The target is an acyltransferase from Actinomycetes, a member of the enzyme class that moves acyl groups from one molecule to another. The chain shown may be one domain of a larger protein. The binder is a nanobody, a single antibody domain that meets its target mainly through three loops, CDR1, CDR2 and CDR3. Nobody has measured binding here: every structure and every outcome below is computed by a structure prediction model.

Target sequence: MWRFRRGAQIGHAVRISRKVRIHRPNPGTQIEISDRVRLYKQVEIYMDATGAKLIIGKNTFLNRRTEICCRDQVVIGDNCAISWDVVITDTDYHNIEGAAPSTSPVSIGHKVWVGARAMILKGVEIGDGAVIAAGSVVTRSIPAGALVAGAPAKIVRQQVSWST
Starting binder sequence: QVQLQESGGGLVQAGGSLRLSCAVSGSMFPFPLMGWYRQAPGKQREFVASINLFGATNYRDSVKGRFTISRDNAKNTVYLQMNSLKPEDTAVYYCNAIDASNVRTASVTEYWGQGTQVTVSS

This is the structural model for those sequences.
């Protein structure tokens, strides 16, 4: 994809649908889209700060109208399904008095399924193999293999490897 | 509607093997998470193994290395290969499927099979 050449690395067999928009108003942003990634129509990516970095791992897809807001770092691992109308944001874009920093990195591991209209908020780390139910609002980090649901999301099932 | 049908249970000697199958009907789409649970008489149902849509697996520690979960999304079927069976593996084994697609409620629906008996003799 020649449109990404400055600060962008695009893998082999990447498919970026028409009407995908990638907004890079600030200098020094970095985007890595690995092999066989698919970005469906009306996916929007906002690289909203100098030095912001986005990594999308191999074979991952982002379904239609899914939105990534990145001011620091958003990493999505390999073999993930990010369903339609998902919001992934490492920032809340404004200060709230007495609150935590407005920006904090987001990471999603490998083989993660994120259901439609889920929101993944700043500072969240999602472990490998996790399942995020549709419509969930994820405000806290999720252990590997966990099933979460709700707004705010709660663990519904935790894998036995975490010992009870 | 959605129904889960287990098969493959039975009586087997300690050290033996069984392969359980769970076929899903009433859904044309594979579920994001499927698994196996078991319940011995007088005990609570316990997790055995799970597999997500992309093949990420998890196992109860006591079965790790002996049991293998797999799935065939085209057949909408999940399997549990049980090797090196022990008397303590004796239980009714239940297939479980999770529908996590309900955007309106942000909740999950769990489906359970009727169970298949596995008996491991000493």

Residues are numbered sequentially along each chain. The site on the target is mixed. Trp113, Leu147, Val131 and Val156 offer nonpolar surface, Arg157 and Arg117 bring positive charge, and the backbone around Lys111, Gly129, Ala134 and Gly150 offers hydrogen bonds. In the starting binder, CDR1 places Pro32 on target Trp113 and Leu33 on target Leu147. CDR2 covers target Ala81, Lys111 and Gln159. CDR3 runs across the middle, and its Glu110 forms a salt bridge with target Arg157. This binder is the first current lead, and each candidate changes the lead of its moment.

Problem: I'm worried I98V with V108M might wreck binding. Should I be?

Solution: Yes, binding is predicted to worsen by a large margin, so the starting design stays the current lead. Both CDR3 residues sit on target Leu147 beforehand, and both still do afterwards. Met108 even reaches target Val156. Elsewhere, binder Ala100 loses its contact with target Trp113. That loss seems small beside the predicted drop, so the contacts don't fully explain it.

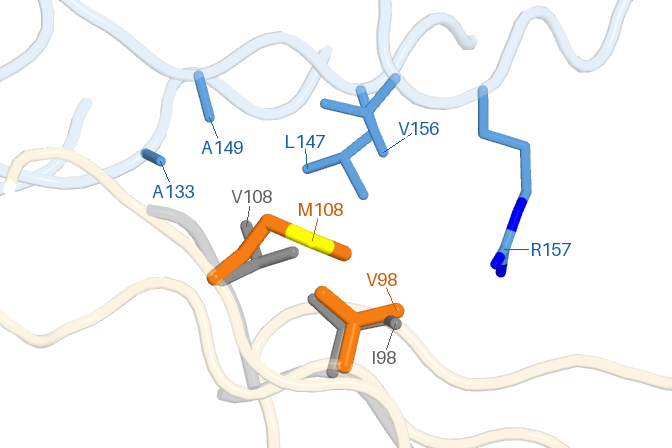
Binder mutations I98V and V108M near target Leu147, Val156 and Arg157, with the old side chains gray, the new ones orange and the target's residues blue. Each close-up shows one of several predicted models, with close polar atoms joined by dashes; the text goes by what most predictions agree on, which may be fewer bonds.

Problem: Tighter or looser binding after I98Q and E110Q?

Solution: Looser, and the predicted loss is large. The lead is unchanged. Ile98 rests on target Leu147, while Glu110 pairs its negative charge with target Arg157. With both mutations in place, the model no longer settles on a reliable placement for the binder. Gln110 is neutral, so it cannot form that salt bridge, which probably contributes. The polar Gln98 came along with it, so the blame can't be divided.

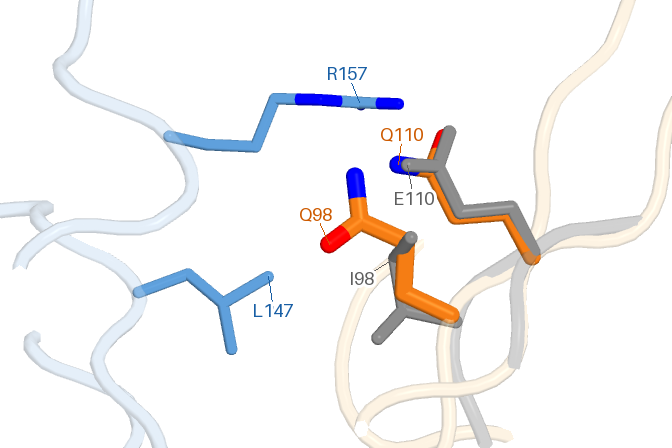
I98Q and E110Q overlaid on the earlier design's pose, beside target Leu147 and Arg157.

Problem: Say whether V103N with A106G hurts or helps the binder's binding to the target.

Solution: Hurts, by a large predicted margin, and the lead stands. Val103 lies against target Ala116, Arg117 and Ala134. Ala106 touches target Gly135 and Gly150, and its backbone hydrogen-bonds to Gly150's backbone. In the candidate, the predicted placement becomes unreliable. Asn103 is polar and Gly106 has no side chain, so the pair likely gives up nonpolar contact, though neither mutation is tested alone.

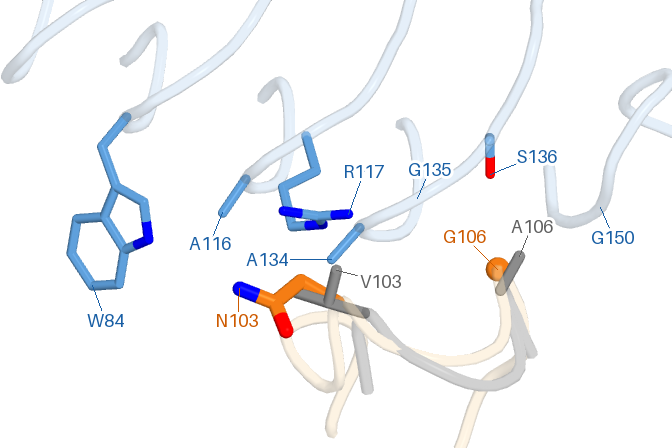
V103N and A106G in CDR3, near target Arg117, Ala134, Gly135 and Gly150.

Problem: I'm worried P32T, S50A and S101V together might wreck binding. Should I be?

Solution: Yes, the prediction is much weaker binding, and the lead is kept. Before the change, Pro32 covers target Trp113, Ser50 hydrogen-bonds to target Gln159, and Ser101 only grazes target Ala134. Afterwards the model can't place the binder with confidence. Ala50 has no side-chain group for a hydrogen bond, but with three mutations at once, the contacts don't show which one matters.

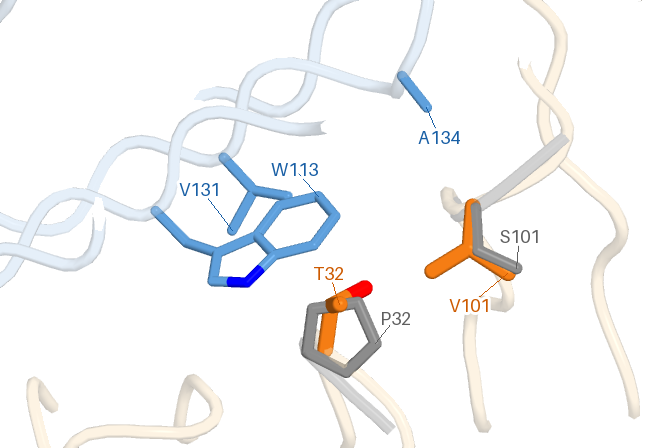
P32T and S101V, with target Trp113, Val131 and Ala134.

Problem: Tighter or looser binding after S101D, V103P and V108I?

Solution: Tighter, the model predicts, by a plain margin. This candidate becomes the current lead, carrying all three mutations forward. Pro103 keeps target Arg117 and Ala134 but leaves Ala116. Ile108 stays on Leu147 and adds Val156. Asp101 has only glancing contact with target Trp113, Ala116 and Ala134. The hydrogen bond from binder Ser50 to Gln159 disappears, yet the prediction still improves. Pro103 and Ile108 both remain nonpolar, which probably suits their surroundings, but the gain belongs to the set.

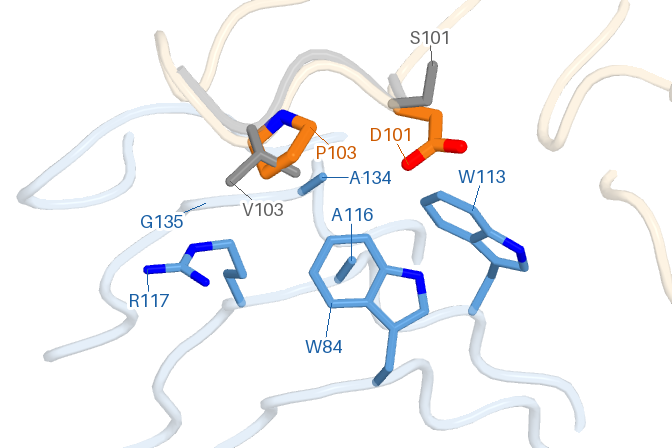
S101D and V103P in CDR3, near target Trp113, Ala116, Arg117 and Ala134.

Problem: Say whether N58G with N102I hurts or helps the binder's binding to the target.

Solution: Hurts, with a large predicted loss, so the lead holds. Asn58, in CDR2, lies against target Gln159. Gly58 has no side chain and only brushes Gln159, Ser161 and Trp162, a likely part of the problem. Residue 102 grazes target Ala134 both before and after. Binder Ser50 regains its hydrogen bond to Gln159, but that doesn't rescue the candidate.

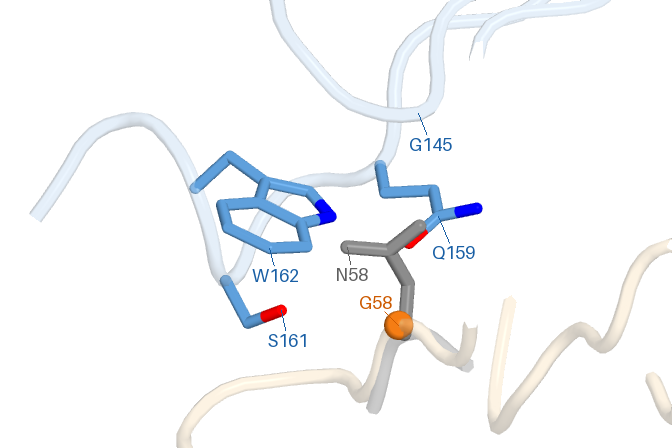
N58G in CDR2, facing target Gln159, Ser161 and Trp162.

Problem: I'm worried F54V with I108V might wreck binding. Should I be?

Solution: No, together they should enhance it, by a plain predicted margin. Both are carried forward in the new current lead. Phe54 touches target Ala81, Lys111 and Trp113; the smaller Val54 keeps the first two. Its neighbor Leu53 now covers Trp113, Asn52 gains Val131, and Ala56 gains Gly129. Val108 keeps Leu147 and gives up Val156. Perhaps the smaller residue at 54 lets the rest of CDR2 sit closer, though the two mutations aren't separated.

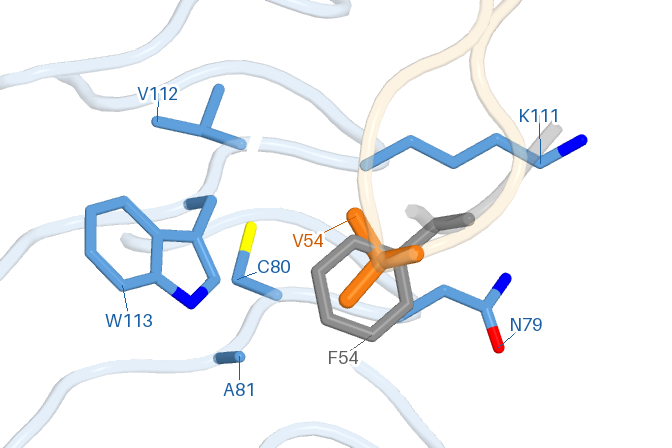
F54V in CDR2, near target Ala81, Lys111 and Trp113.

Problem: Tighter or looser binding after P32Y, N52Q and N102L?

Solution: Looser, by a large predicted margin, and the lead is unchanged. Pro32 covers target Trp113. The side chain of Asn52 hydrogen-bonds to the backbone of target Lys111 and Gly129. Asn102 makes only slight contact with Ala134. The candidate has no dependable predicted placement. Gln52 is longer than Asn, so it may not fit the same bonds, but the other two mutations could matter as well.

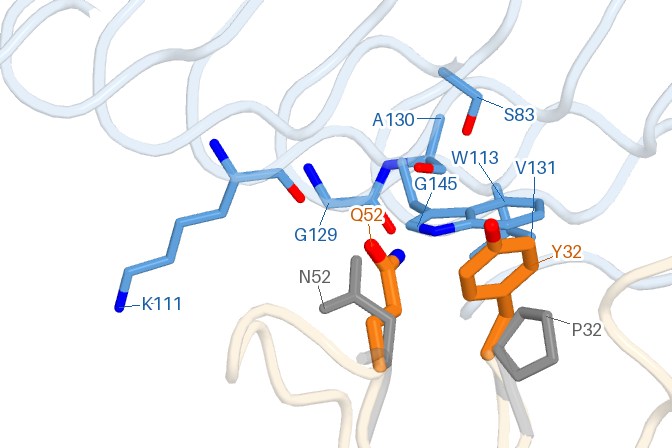
P32Y and N52Q overlaid on the earlier design's pose, near target Trp113, Lys111, Gly129 and Val131.

Problem: Say whether L33P with D101M hurts or helps the binder's binding to the target.

Solution: Hurts, and the predicted drop is large. The lead survives. Leu33 in CDR1 fills nonpolar space against target Val131 and Leu147, while Asp101 barely meets Ala134. After the change, the model is unsure where the binder sits. Pro33 has a smaller side chain than Leu and likely fills that space less well. Met101 also removes a charge, so its share stays unknown.

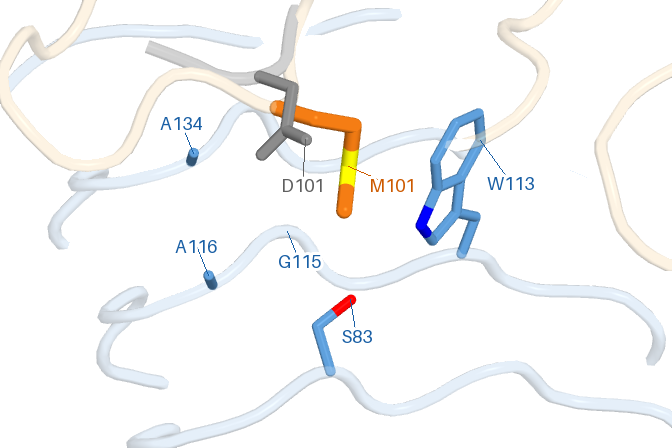
D101M in CDR3, near target Trp113, Ala116 and Ala134.

Problem: I'm worried N58S with P103K might wreck binding. Should I be?

Solution: Yes, much weaker binding is predicted, and the lead remains. Ser58 still touches target Gln159, as Asn58 does. Pro103 lies on target Arg117 and Ala134, but Lys103 finds no lasting partner. Binder Ala56 also loses Gly129. Lys103 brings a positive charge close to the positive Arg117, which probably works against it, though N58S may add to the loss.

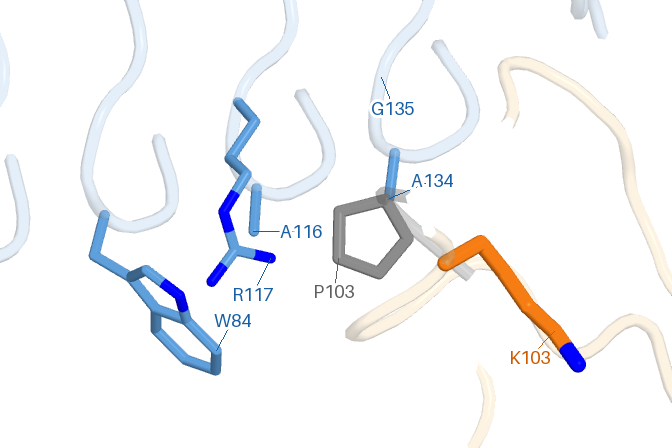
P103K in CDR3, facing target Arg117 and Ala134.

Problem: Tighter or looser binding after G55Y and A56T?

Solution: Looser, with a large loss predicted, so the lead stays put. Gly55 only grazes target Lys111, and Tyr55 gains no stable contact. Thr56 keeps Ala56's contacts with Lys111 and Gly129, and its side chain adds a hydrogen bond to the backbone of Lys111. Binder Ile98 also gains Arg157. More contact, then, doesn't mean a better prediction. The bulk of Tyr55 is a possible cause, but no candidate isolates it.

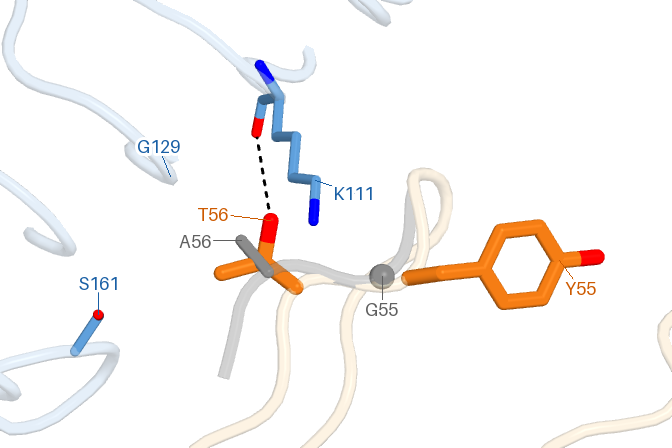
G55Y and A56T in CDR2, near target Lys111, Gly129 and Ser161.

Problem: Say whether L53Y with V108L hurts or helps the binder's binding to the target.

Solution: Hurts, by a large predicted margin, leaving the lead as it was. Tyr53 stays on target Trp113, and Leu108 adds Ala133 and Val156 to Leu147. Yet the whole binder shifts. Asn52 loses its hydrogen bond to Gly129 and its contact with Val131, and Val54 trades Ala81 for Asn79. The pair adds bulk, which may push the binder out of its earlier position.

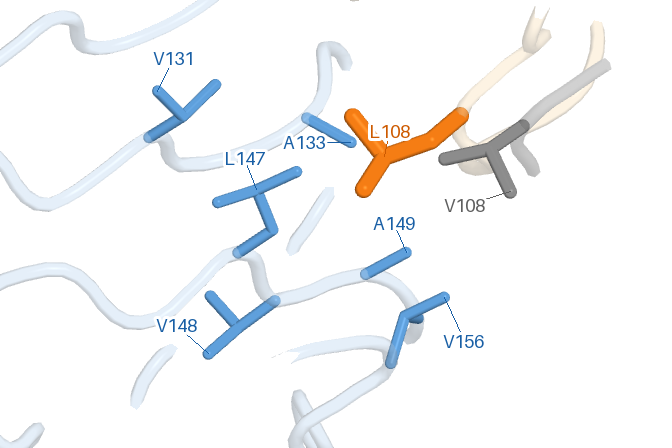
V108L in CDR3, near target Ala133, Leu147 and Val156.

Problem: I'm worried V54L with D101L might wreck binding. Should I be?

Solution: Somewhat: binding is predicted to worsen, plainly but not drastically. The lead is retained. Leu54 spreads from target Ala81 and Lys111 onto Cys80, Val112 and Trp113. Leu101 now covers Trp113, where Asp101 only grazes Ala134. Binder Ala56 loses Gly129. Contact mostly grows while the prediction falls, so the contacts don't explain this result.

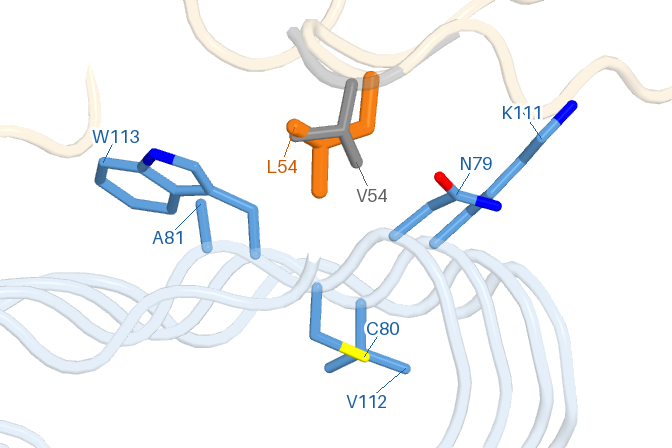
V54L in CDR2, near target Ala81, Lys111, Val112 and Trp113.

Problem: Tighter or looser binding after L33V and L53Q?

Solution: Looser, and by a lot, according to the prediction. The lead doesn't change. Leu33 lies against target Val131 and Leu147, and Leu53 covers Trp113. The candidate loses its reliable placement. Val33 is smaller and Gln53 is polar, so both probably suit these nonpolar partners less well, but they are only tried together.

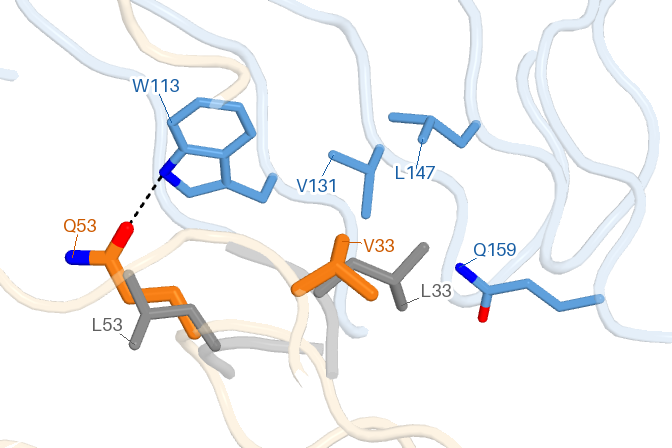
L33V and L53Q, near target Val131, Leu147 and Trp113.

Problem: Say whether G55S, I98D and A100F together hurt or help the binder's binding to the target.

Solution: Hurt, with a large predicted loss, and the lead is kept. Ile98 sits on target Leu147. Ala100 touches Ala133 and shares a backbone hydrogen bond with Ala134. Gly55 barely meets Lys111. No trustworthy placement remains after the change. Asp98 puts a negative charge against nonpolar Leu147, a likely source of trouble, though the bulky Phe100 may be another.

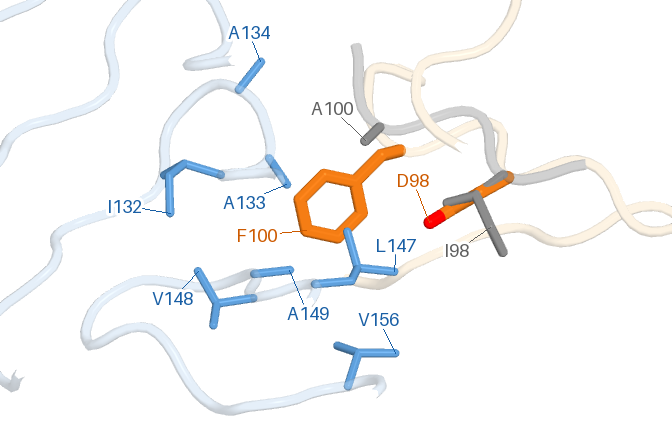
I98D and A100F overlaid on the earlier design's pose, near target Ala133, Ala134 and Leu147.

Problem: I'm worried P32S, N52S and A56I might wreck binding. Should I be?

Solution: Yes, the predicted loss is large, and the lead stays. Pro32 covers target Trp113, Asn52 bonds to the backbone of Lys111 and Gly129, and Ala56 touches those same two residues. The model can't place the new version with confidence. Ser52 is shorter than Asn and may not reach both partners, but the three changes can't be told apart.

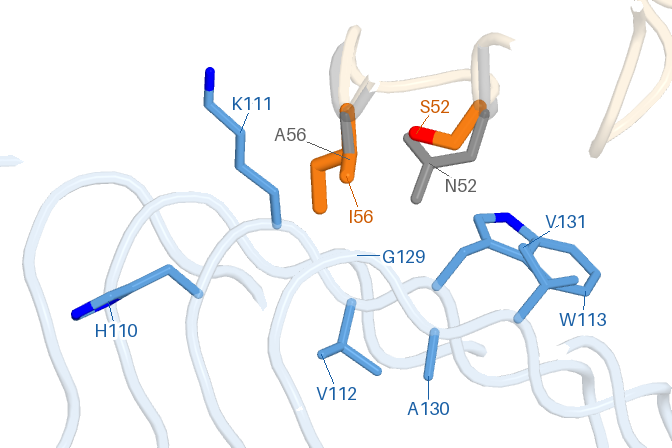
N52S and A56I overlaid on the earlier design's pose, near target Lys111, Gly129 and Val131.

Problem: Tighter or looser binding after A106P and E110D?

Solution: Looser, by a plain rather than large predicted margin, so the lead holds. Pro106 keeps target Gly135 and Gly150, including the backbone hydrogen bond to Gly150. Asp110 keeps the salt bridge with Arg157. Since the listed contacts all survive, they offer no explanation for the decline.

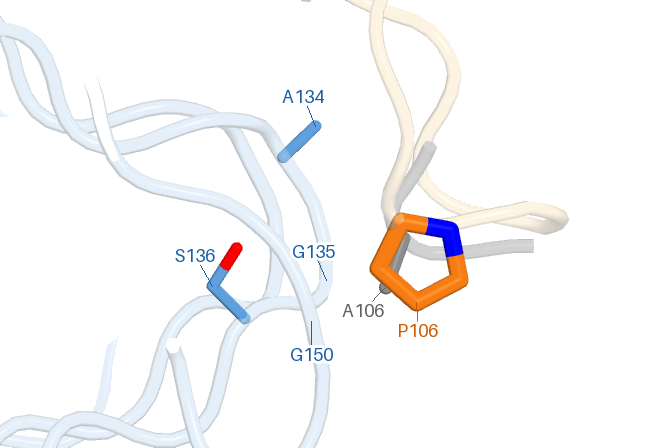
A106P in CDR3, near target Gly135 and Gly150.

Problem: Say whether P32I, I98L and D101L together hurt or help the binder's binding to the target.

Solution: Hurt, by a large predicted margin, and the lead is unchanged. Pro32 covers target Trp113, Ile98 sits on Leu147, and Asp101 only grazes Ala134. The predicted placement turns unreliable. Ile32 and Leu98 are still nonpolar, so loss of nonpolar character at those positions can't be the reason. The contacts don't identify another.

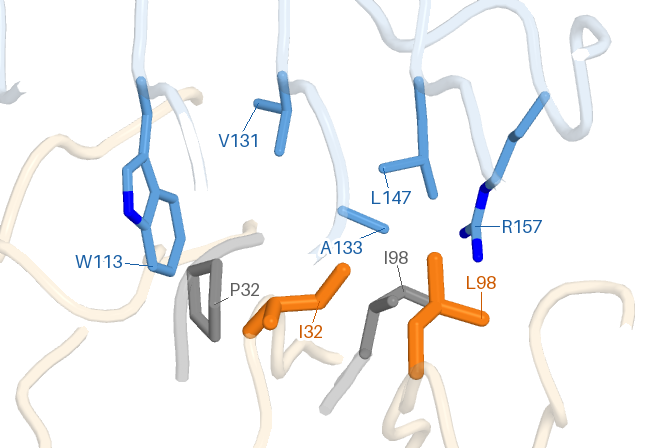
P32I and I98L, near target Trp113, Ala133 and Leu147.

The best design overall is the lead that combines S101D, V103P and F54V, with Val108 back as it began. It is predicted to be far better than the starting design, and its modelled interface is confident.

Final binder sequence: QVQLQESGGGLVQAGGSLRLSCAVSGSMFPFPLMGWYRQAPGKQREFVASINLVGATNYRDSVKGRFTISRDNAKNTVYLQMNSLKPEDTAVYYCNAIDADNPRTASVTEYWGQGTQVTVSS

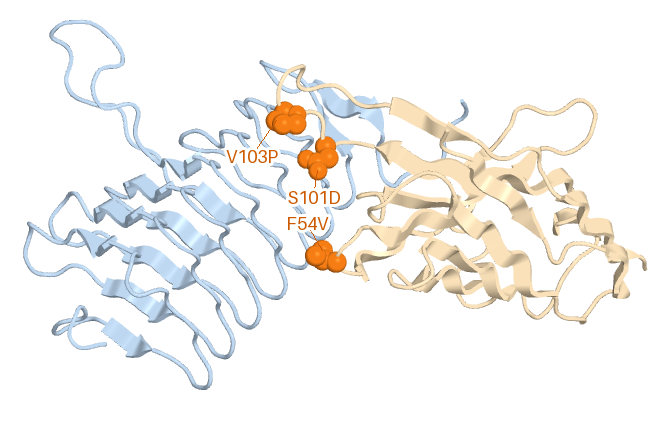
The whole final complex, with the target pale blue, the binder pale orange, and the side chains that differ from the start shown as orange spheres.

What does this target want from a binder? The predictions favor a nonpolar patch over target Leu147, Val131 and Trp113, built from Pro32, Leu33, Leu53 and Ile98. Every replacement tried at these positions falls in a losing candidate, always with company, so keeping them is the cautious choice. Position 108 accepts Val or Ile; Met and Leu appear only in losing pairs.

Near target Arg157, they favor a negative charge at 110. Glu is the safest choice, and Asp keeps the salt bridge in a candidate that still declines. At 52, Asn suits the backbone of Lys111 and Gly129, while Gln and Ser both appear in failures. Asn58 also looks worth keeping beside Gln159.

Beside target Arg117, a compact nonpolar residue at 103 looks best, with Pro in the winning set; Asn and Lys fare badly in company. Val54 and Asp101 also belong to winning sets, though neither is proven alone. Small residues at 55, 56, 100 and 106 are the safer choice, but Gly106 appears in a failure. Above all, avoid judging a mutation by added contact alone: several candidates here touch more of the target and are still predicted to bind less well.